Q: What is the target, and where is the site?

A: It is the Ig-like V-type domain of pig Nectin-1, a cell adhesion protein. The site spans several strands and their neighbouring loops.

Q: The target sequence is: QVVQVNDSMYGFIGTDVVLHCSFANPLPGVKITQVTWQKATNGSKQNVAIYNPAMGVSVLAPYRERVEFLRPSFTDGTIRLSRLELEDEGVYICEFATFPAGNRESQLNLT

The starting design, a 93-residue minibinder, is: SKEEKFRKIVERMQKGEKPKVEDLKEMVEEVEELLELIKKPEYSKQDKKQAVRIAMESNRNLAEKIKDVDDKELKKILKNIEKELKEIKKELN

The two are predicted to dock like this:
């Protein structure tokens, strides 16, 4: 059970980029309860987007209209980040919350 | 299927559409399913803590979405789920 993301990504200002994230080899009896994207900024983490089967999707304010889950499923957290800005550069973390197994995460760089 | 229904709900929400009553029923069922898993005695208190938090946040979010919907039974279900989750949270601390 691992979170799979693409490696480093490169994008041009004003274009779109796809940040891939999937949860591999889910086991029977383990429920994925929430998917969270975070960005590491200045020594802290900031939520970008959250979704789960019970509340749907929530995209946070600086990303609202620029982030979209492409093929939302219980195991796919892939997003599109549109209209790239210089401030979008950084480390992005994709995390799956599972029960009872706990959380699994992976991260990628966007340059 | 259940995953297809979930996908369509998220796609509508990303377009800014209000959830349909049927969508809200499916989402309430997801909270009920998580609650039933939390209640199983074979899981540890530590494993349950995060799931309780997620279930409570989801239930609160659904209660907000449903306040403008004229469905008394669905509102009653959410209130009962809230009560059960609060009792479980108390026992986990």
């Amino acid at each position: 059970q691992v979170v799979q993301v693409n490696d480093s990504m490169y994008g041009f200002i004003g274009t779109d980029v796809v940040l891939h994230c999937s949860f591999a080899n889910p086991l029977p009896g383990v429920k994925i309860t929430q998917v969270t994207w975070q960005k590491a900024t200045n020594g802290s983490k900031q939520n970008v987007a959250i979704y789960n089967p019970a509340m749907g999707v929530s995209v946070l304010a600086p990303y609202r209209e620029r982030v979209e889950f492409l093929r939302p499923s219980f195991t796919d957290g892939t997003i599109r980040l549109s209209r790239l800005e210089l401030e979008d550069e950084g480390v992005y973390i994709c995390e799956f919350a599972t029960f009872p197994a706990g959380n699994r995460e992976s991260q990628l760089n966007l340059t | 299927s259940k995953e297809e229904k979930f996908r369509k709900i998220v796609e509508r929400m990303q377009k800014g559409e209000k959830p349909k009553v049927e969508d809200l029923k499916e989402m309430v069922e997801e909270v009920e399913e998580l609650l039933e898993l939390i209640k199983k005695p074979e899981y540890s208190k530590q494993d349950k803590k995060q799931a309780v938090r997620i279930a409570m946040e989801s239930n609160r979010n659904l209660a907000e979405k449903i306040k403008d919907v004229d469905d008394k039974e669905l509102k009653k279900i959410l209130k009962n789920i809230e009560k059960e989750l609060k009792e479980i949270k108390k026992e986990l601390n």

What kind of evidence is there?

A: All structures and binding effects here are computed, and none is measured. Each mutant carries one change to the binder and is compared with the incumbent, the best design so far.

Q: What does glutamine in place of Glu57, in helix 3, do?

A: It ranks about the same. Glu57 has no steady target contact, and glutamine only grazes target Gln34 and Met55, so the charge seems unimportant.

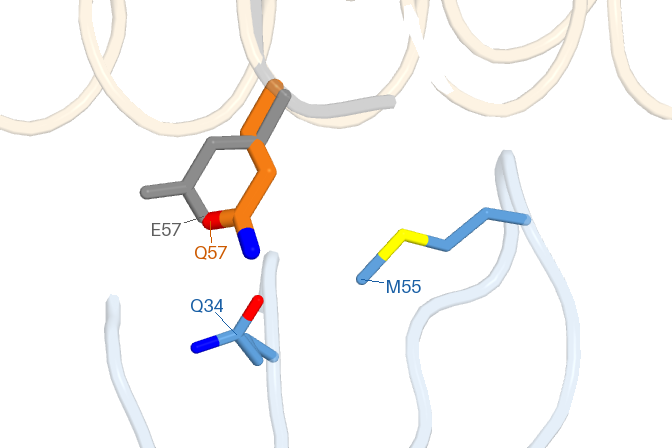
Glutamine in place of Glu57 near target Gln34 and Met55, with the old side chain gray, the new one orange and target residues blue. Throughout, dashed lines are the polar contacts of just the one model drawn; some don't hold up in repeat predictions, and the text doesn't count them.

Q: And methionine in place of Glu30, in helix 2?

A: That is predicted to weaken binding. Glu30 forms a salt bridge with target Lys31 and rests against target Pro53 and Ala54. Methionine keeps only Pro53, and losing the charge pair is the likely cost.

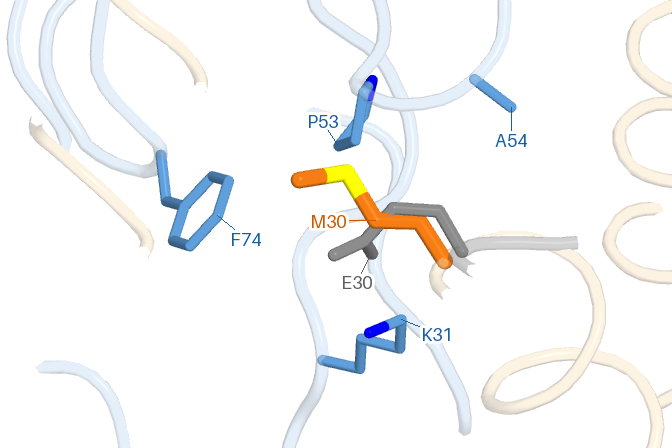
Methionine in place of Glu30, with target Lys31, Pro53 and Ala54.

Q: What about lysine in place of Glu3, in helix 1?

A: The mutant ranks worse. Either residue touches target Phe74, but binder Phe6 loses target Tyr51, Asn52 and Pro53. The longer, positive side chain may shift how the helix sits.

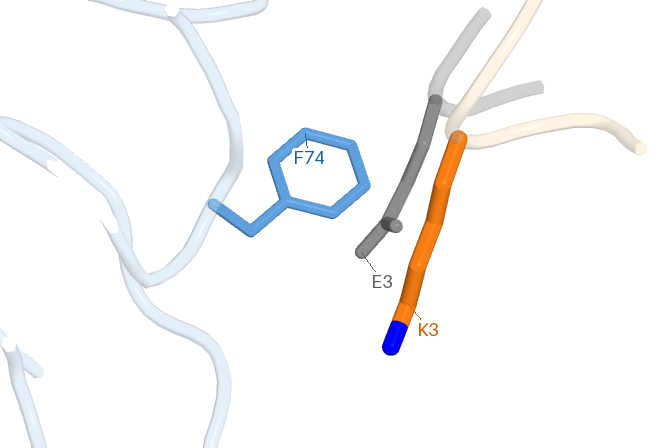
Lysine in place of Glu3, with target Phe74.

Q: How does leucine in place of Gln14, in helix 1, fare?

A: It is a large predicted loss. Gln14 lies against target Glu68 and Phe69 and hydrogen-bonds to the Phe69 backbone. Leucine's side chain cannot make that bond, a plausible cause, though the mutant's pose is too uncertain to tell.

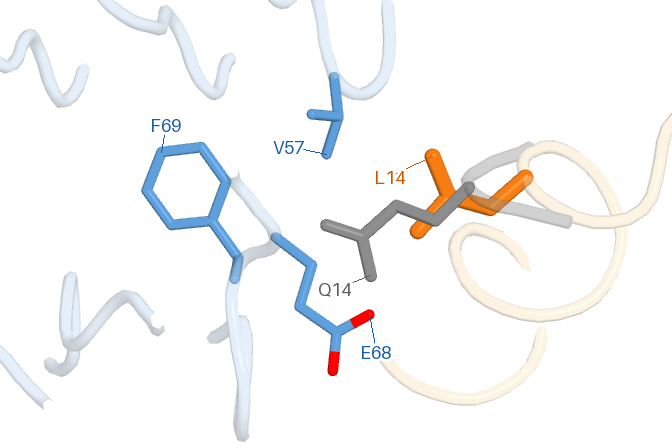
Leucine in place of Gln14, with target Val57, Glu68 and Phe69.

Q: And glutamine in place of Arg7, in helix 1?

A: The ranking hardly moves. Glutamine keeps arginine's contact with target Pro72 and adds a hydrogen bond to its backbone, without evident benefit.

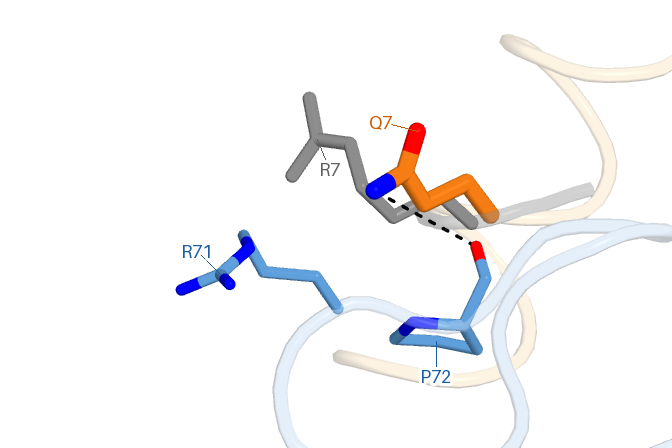
Glutamine in place of Arg7, with target Arg71 and Pro72.

Q: What of glutamine in place of Lys65, in helix 3?

A: Predicted binding is essentially unchanged. Both residues merely brush target Met55, so little seems at stake.

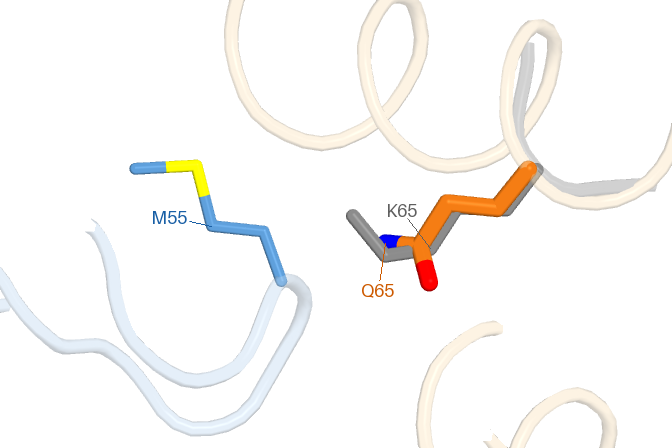
Glutamine in place of Lys65, with target Met55.

Q: What happens with alanine in place of Tyr43, in the loop before helix 3?

A: It ranks level with the incumbent. Tyrosine covers target Phe99 and Pro100, while alanine reaches only Phe99. Binder Asp47 and Gln50 gain hydrogen bonds to the target backbone, which may compensate.

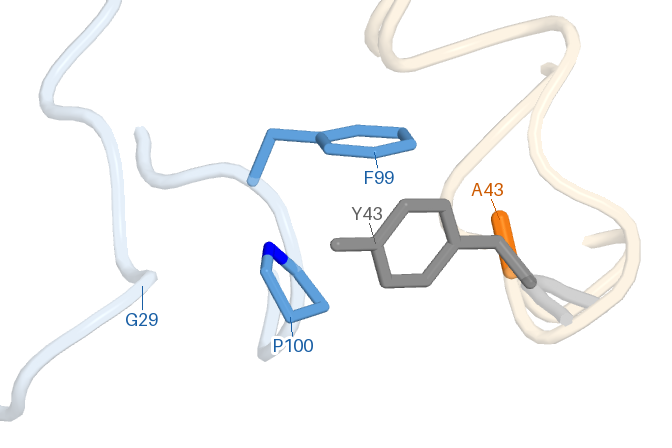
Alanine in place of Tyr43, with target Phe99 and Pro100.

Q: And valine in place of Leu37, in helix 2?

A: This one ranks worse. Leu37 nestles against target Lys31 and Phe99. Valine is shorter and less suited to a helix, either of which could matter, but the mutant cannot be placed reliably.

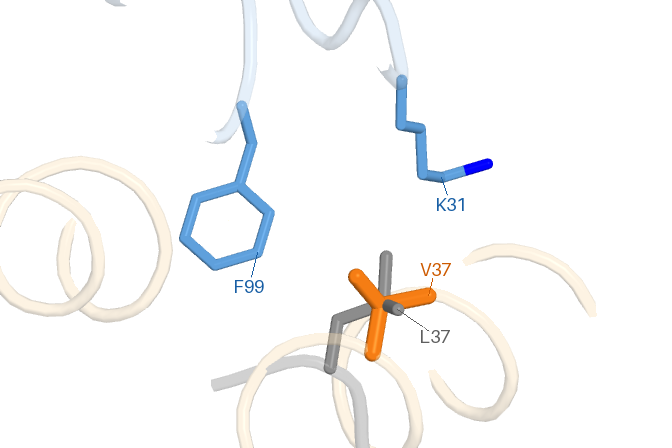
Valine in place of Leu37, with target Lys31 and Phe99.

Q: How about alanine in place of Val10, in helix 1?

A: It is predicted to strengthen binding and becomes the incumbent. Valine touches target Val57 and Pro72, whereas alanine touches Tyr51 and Pro72. Binder Glu11 now reaches target Pro72 and binder Gln14 reaches target Val57, although binder Phe6 and Met13 lose contacts. The smaller, helix-friendly residue may let the helix settle more comfortably.

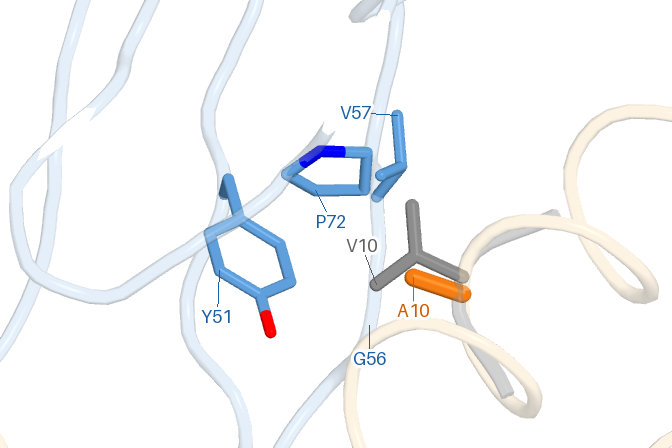
Alanine in place of Val10, with target Tyr51, Val57 and Pro72.

Q: And tryptophan in place of Phe6, in the same helix?

A: The result is a predicted loss. In the incumbent, Phe6 touches just target Pro53. Tryptophan spreads across target Tyr51 to Pro53 and Pro72 to Phe74, and hydrogen-bonds to the Asn52 backbone. However, binder Leu34 loses target Lys31 and binder Glu57 loses target Met55, so the bulkier ring may displace the other helices.

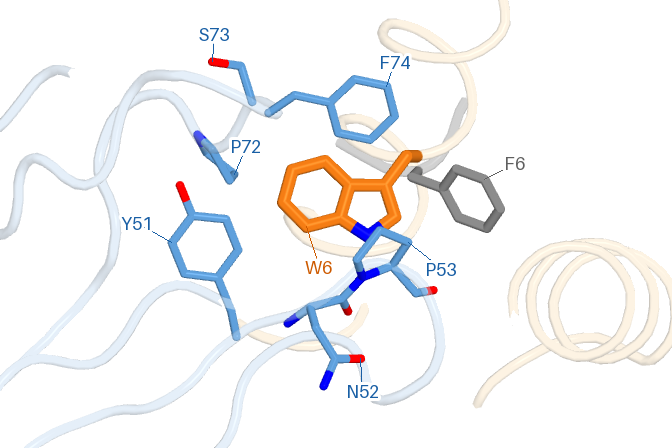
Tryptophan in place of Phe6, with target Tyr51 to Pro53 and Pro72 to Phe74.

Q: What does aspartate in place of Glu3 do?

A: It ranks better, and the new incumbent carries it alongside Ala10. Both acids lie against target Ser73 and Phe74 and hydrogen-bond to the Phe74 backbone, and aspartate even gives up a bond to Ser73. The contacts do not explain the gain, though a shorter acid may hold the backbone bond with less loss of flexibility.

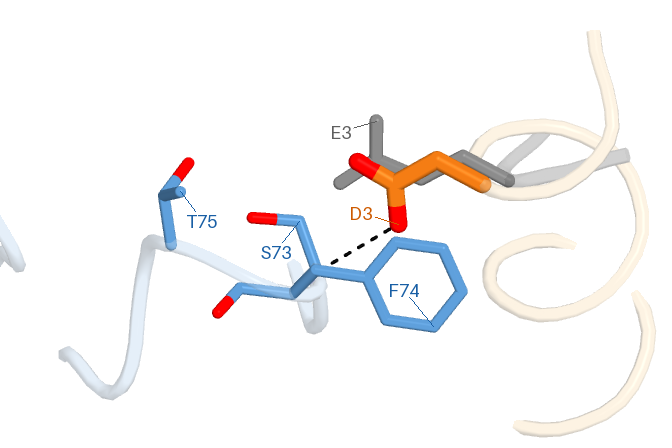
Aspartate in place of Glu3, with target Ser73 and Phe74.

Q: And asparagine in place of Gln50, in helix 3?

A: There is neither predicted gain nor loss. Both amides hydrogen-bond to target Asn103, so either length seems to serve.

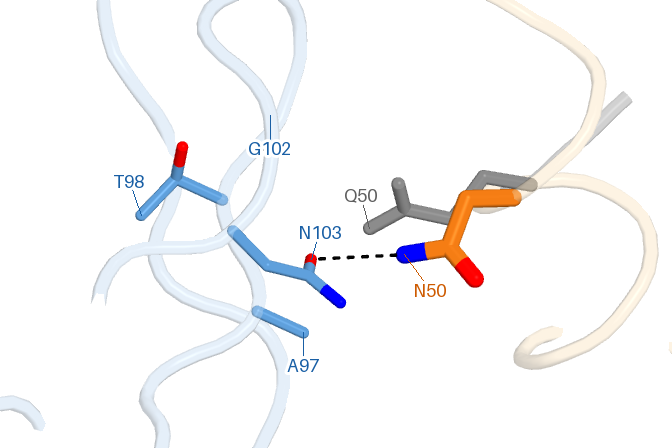
Asparagine in place of Gln50, with target Gly102 and Asn103.

Q: What about isoleucine in place of Glu30?

A: Binding is predicted to weaken. Isoleucine keeps target Ala54 and adds Pro53, but forfeits the salt bridge to target Lys31. As with methionine, nonpolar contact appears a poor substitute for the charge pair.

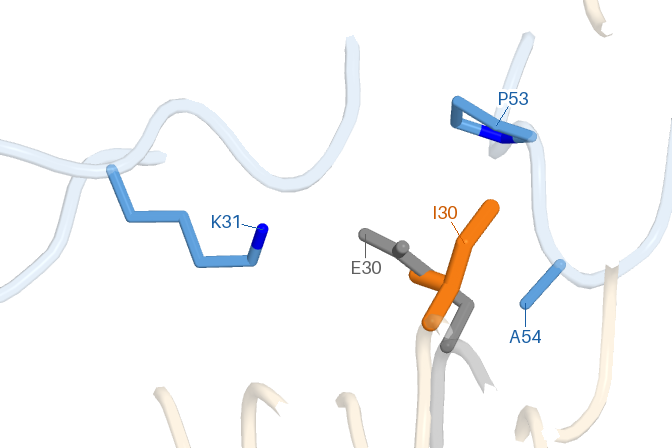
Isoleucine in place of Glu30, with target Lys31, Pro53 and Ala54.

Q: How does phenylalanine in place of Arg7 fare?

A: It ranks far worse. Both residues touch target Arg71 and Pro72, and the change removes a positive charge close to Arg71. Yet binder Glu11, Gln14 and Lys65 lose contacts with target Pro72, Phe69 and the Met55 backbone, respectively. Since glutamine is tolerated here, the rigid ring is a likelier cause than the missing charge.

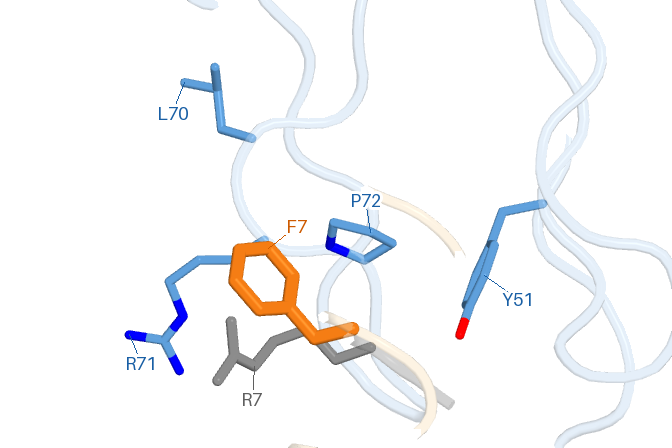
Phenylalanine in place of Arg7, with target Arg71 and Pro72.

Q: And alanine in place of Asp47, in helix 3?

A: A predicted gain makes this the incumbent, with Asp3 and Ala10 retained. Both residues sit against target Phe99 and Pro100, so the contacts alone give no reason. Alanine probably suits that nonpolar patch better than a charge that must shed water, and it also favors a helix.

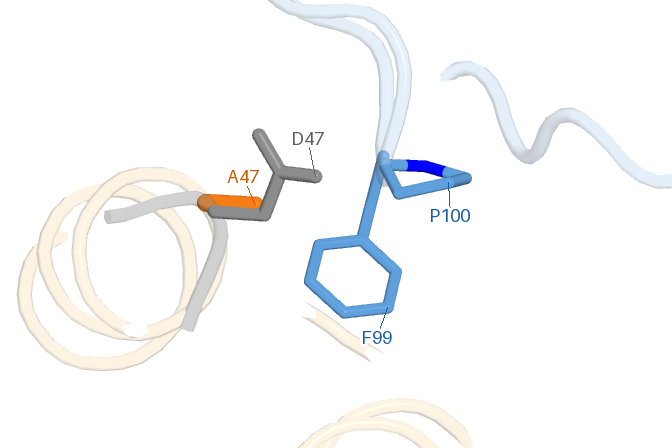
Alanine in place of Asp47, with target Phe99 and Pro100.

Q: What does glutamine in place of Glu57 do in this incumbent?

A: It again ranks about the same. Glu57 now rests on target Met55, and the similarly shaped glutamine does likewise.

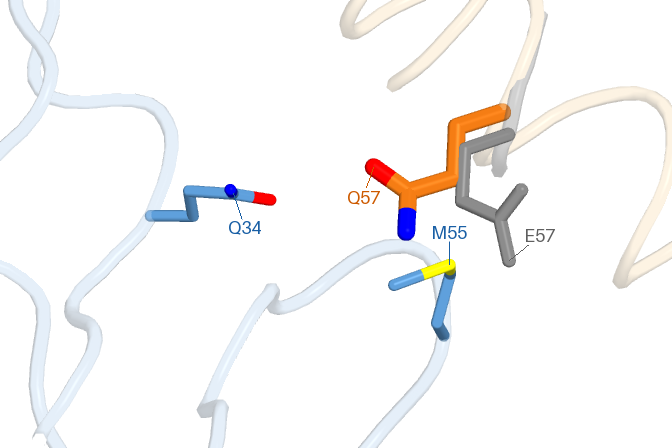
Glutamine in place of Glu57, with target Gln34 and Met55.

Q: And phenylalanine in place of Arg7, with Ala47 present?

A: The predicted loss is again large. Contacts with target Arg71 and Pro72 persist, but binder Asp3 loses its bond to the target Phe74 backbone, binder Ala10 loses target Tyr51, and binder Ile54 loses target Gln34. The ring again seems to disturb the wider fit.

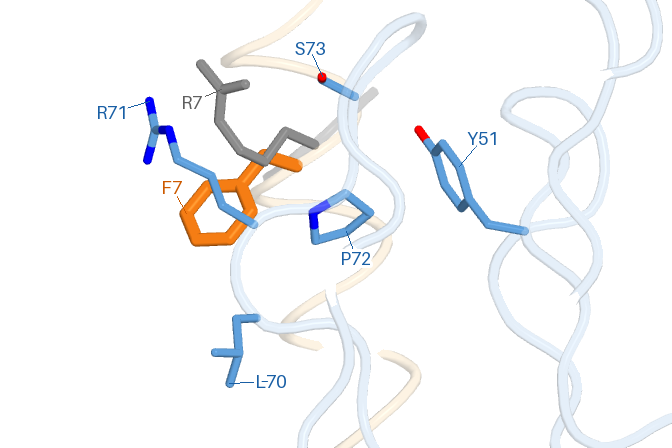
Phenylalanine in place of Arg7, with target Tyr51, Arg71 and Pro72.

Q: Which design is best overall?

A: The one with aspartate in place of Glu3, alanine in place of Val10 and alanine in place of Asp47. It ranks far better than the start, and its interface is predicted with confidence.

Its sequence is: SKDEKFRKIAERMQKGEKPKVEDLKEMVEEVEELLELIKKPEYSKQAKKQAVRIAMESNRNLAEKIKDVDDKELKKILKNIEKELKEIKKELN

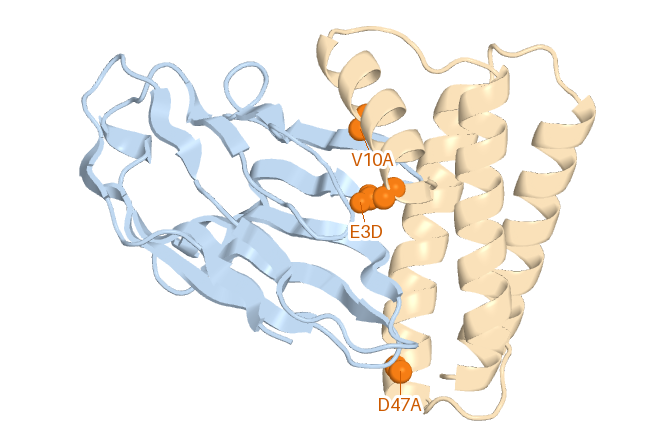
The final complex, with the target pale blue, the binder pale orange and the changed side chains as orange spheres.

Q: What does this target want from a binder?

A: In helix 1, the predictions favor a short acid at position 3 by the target Phe74 backbone, phenylalanine at 6 against target Pro53, a small residue at 10 by target Tyr51 and Pro72, and glutamine at 14 bonding to the target Phe69 backbone. Position 7 accepts arginine or glutamine, both flexible and polar.

In helices 2 and 3, they favor glutamate at 30 paired with target Lys31, and leucine at 37 and alanine at 47 against target Phe99. Binder positions 43, 50, 57 and 65 tolerate the changes tried. Binder Glu33 also pairs with target Lys31, and binder Ser58 bonds to target Asn52, but neither is varied.

The predictions argue against lysine at 3, tryptophan at 6, phenylalanine at 7, valine at 37, and nonpolar replacements at 14 or 30. They favor keeping the key polar pairings and using small side chains at 10 and 47 over adding bulk for extra contact.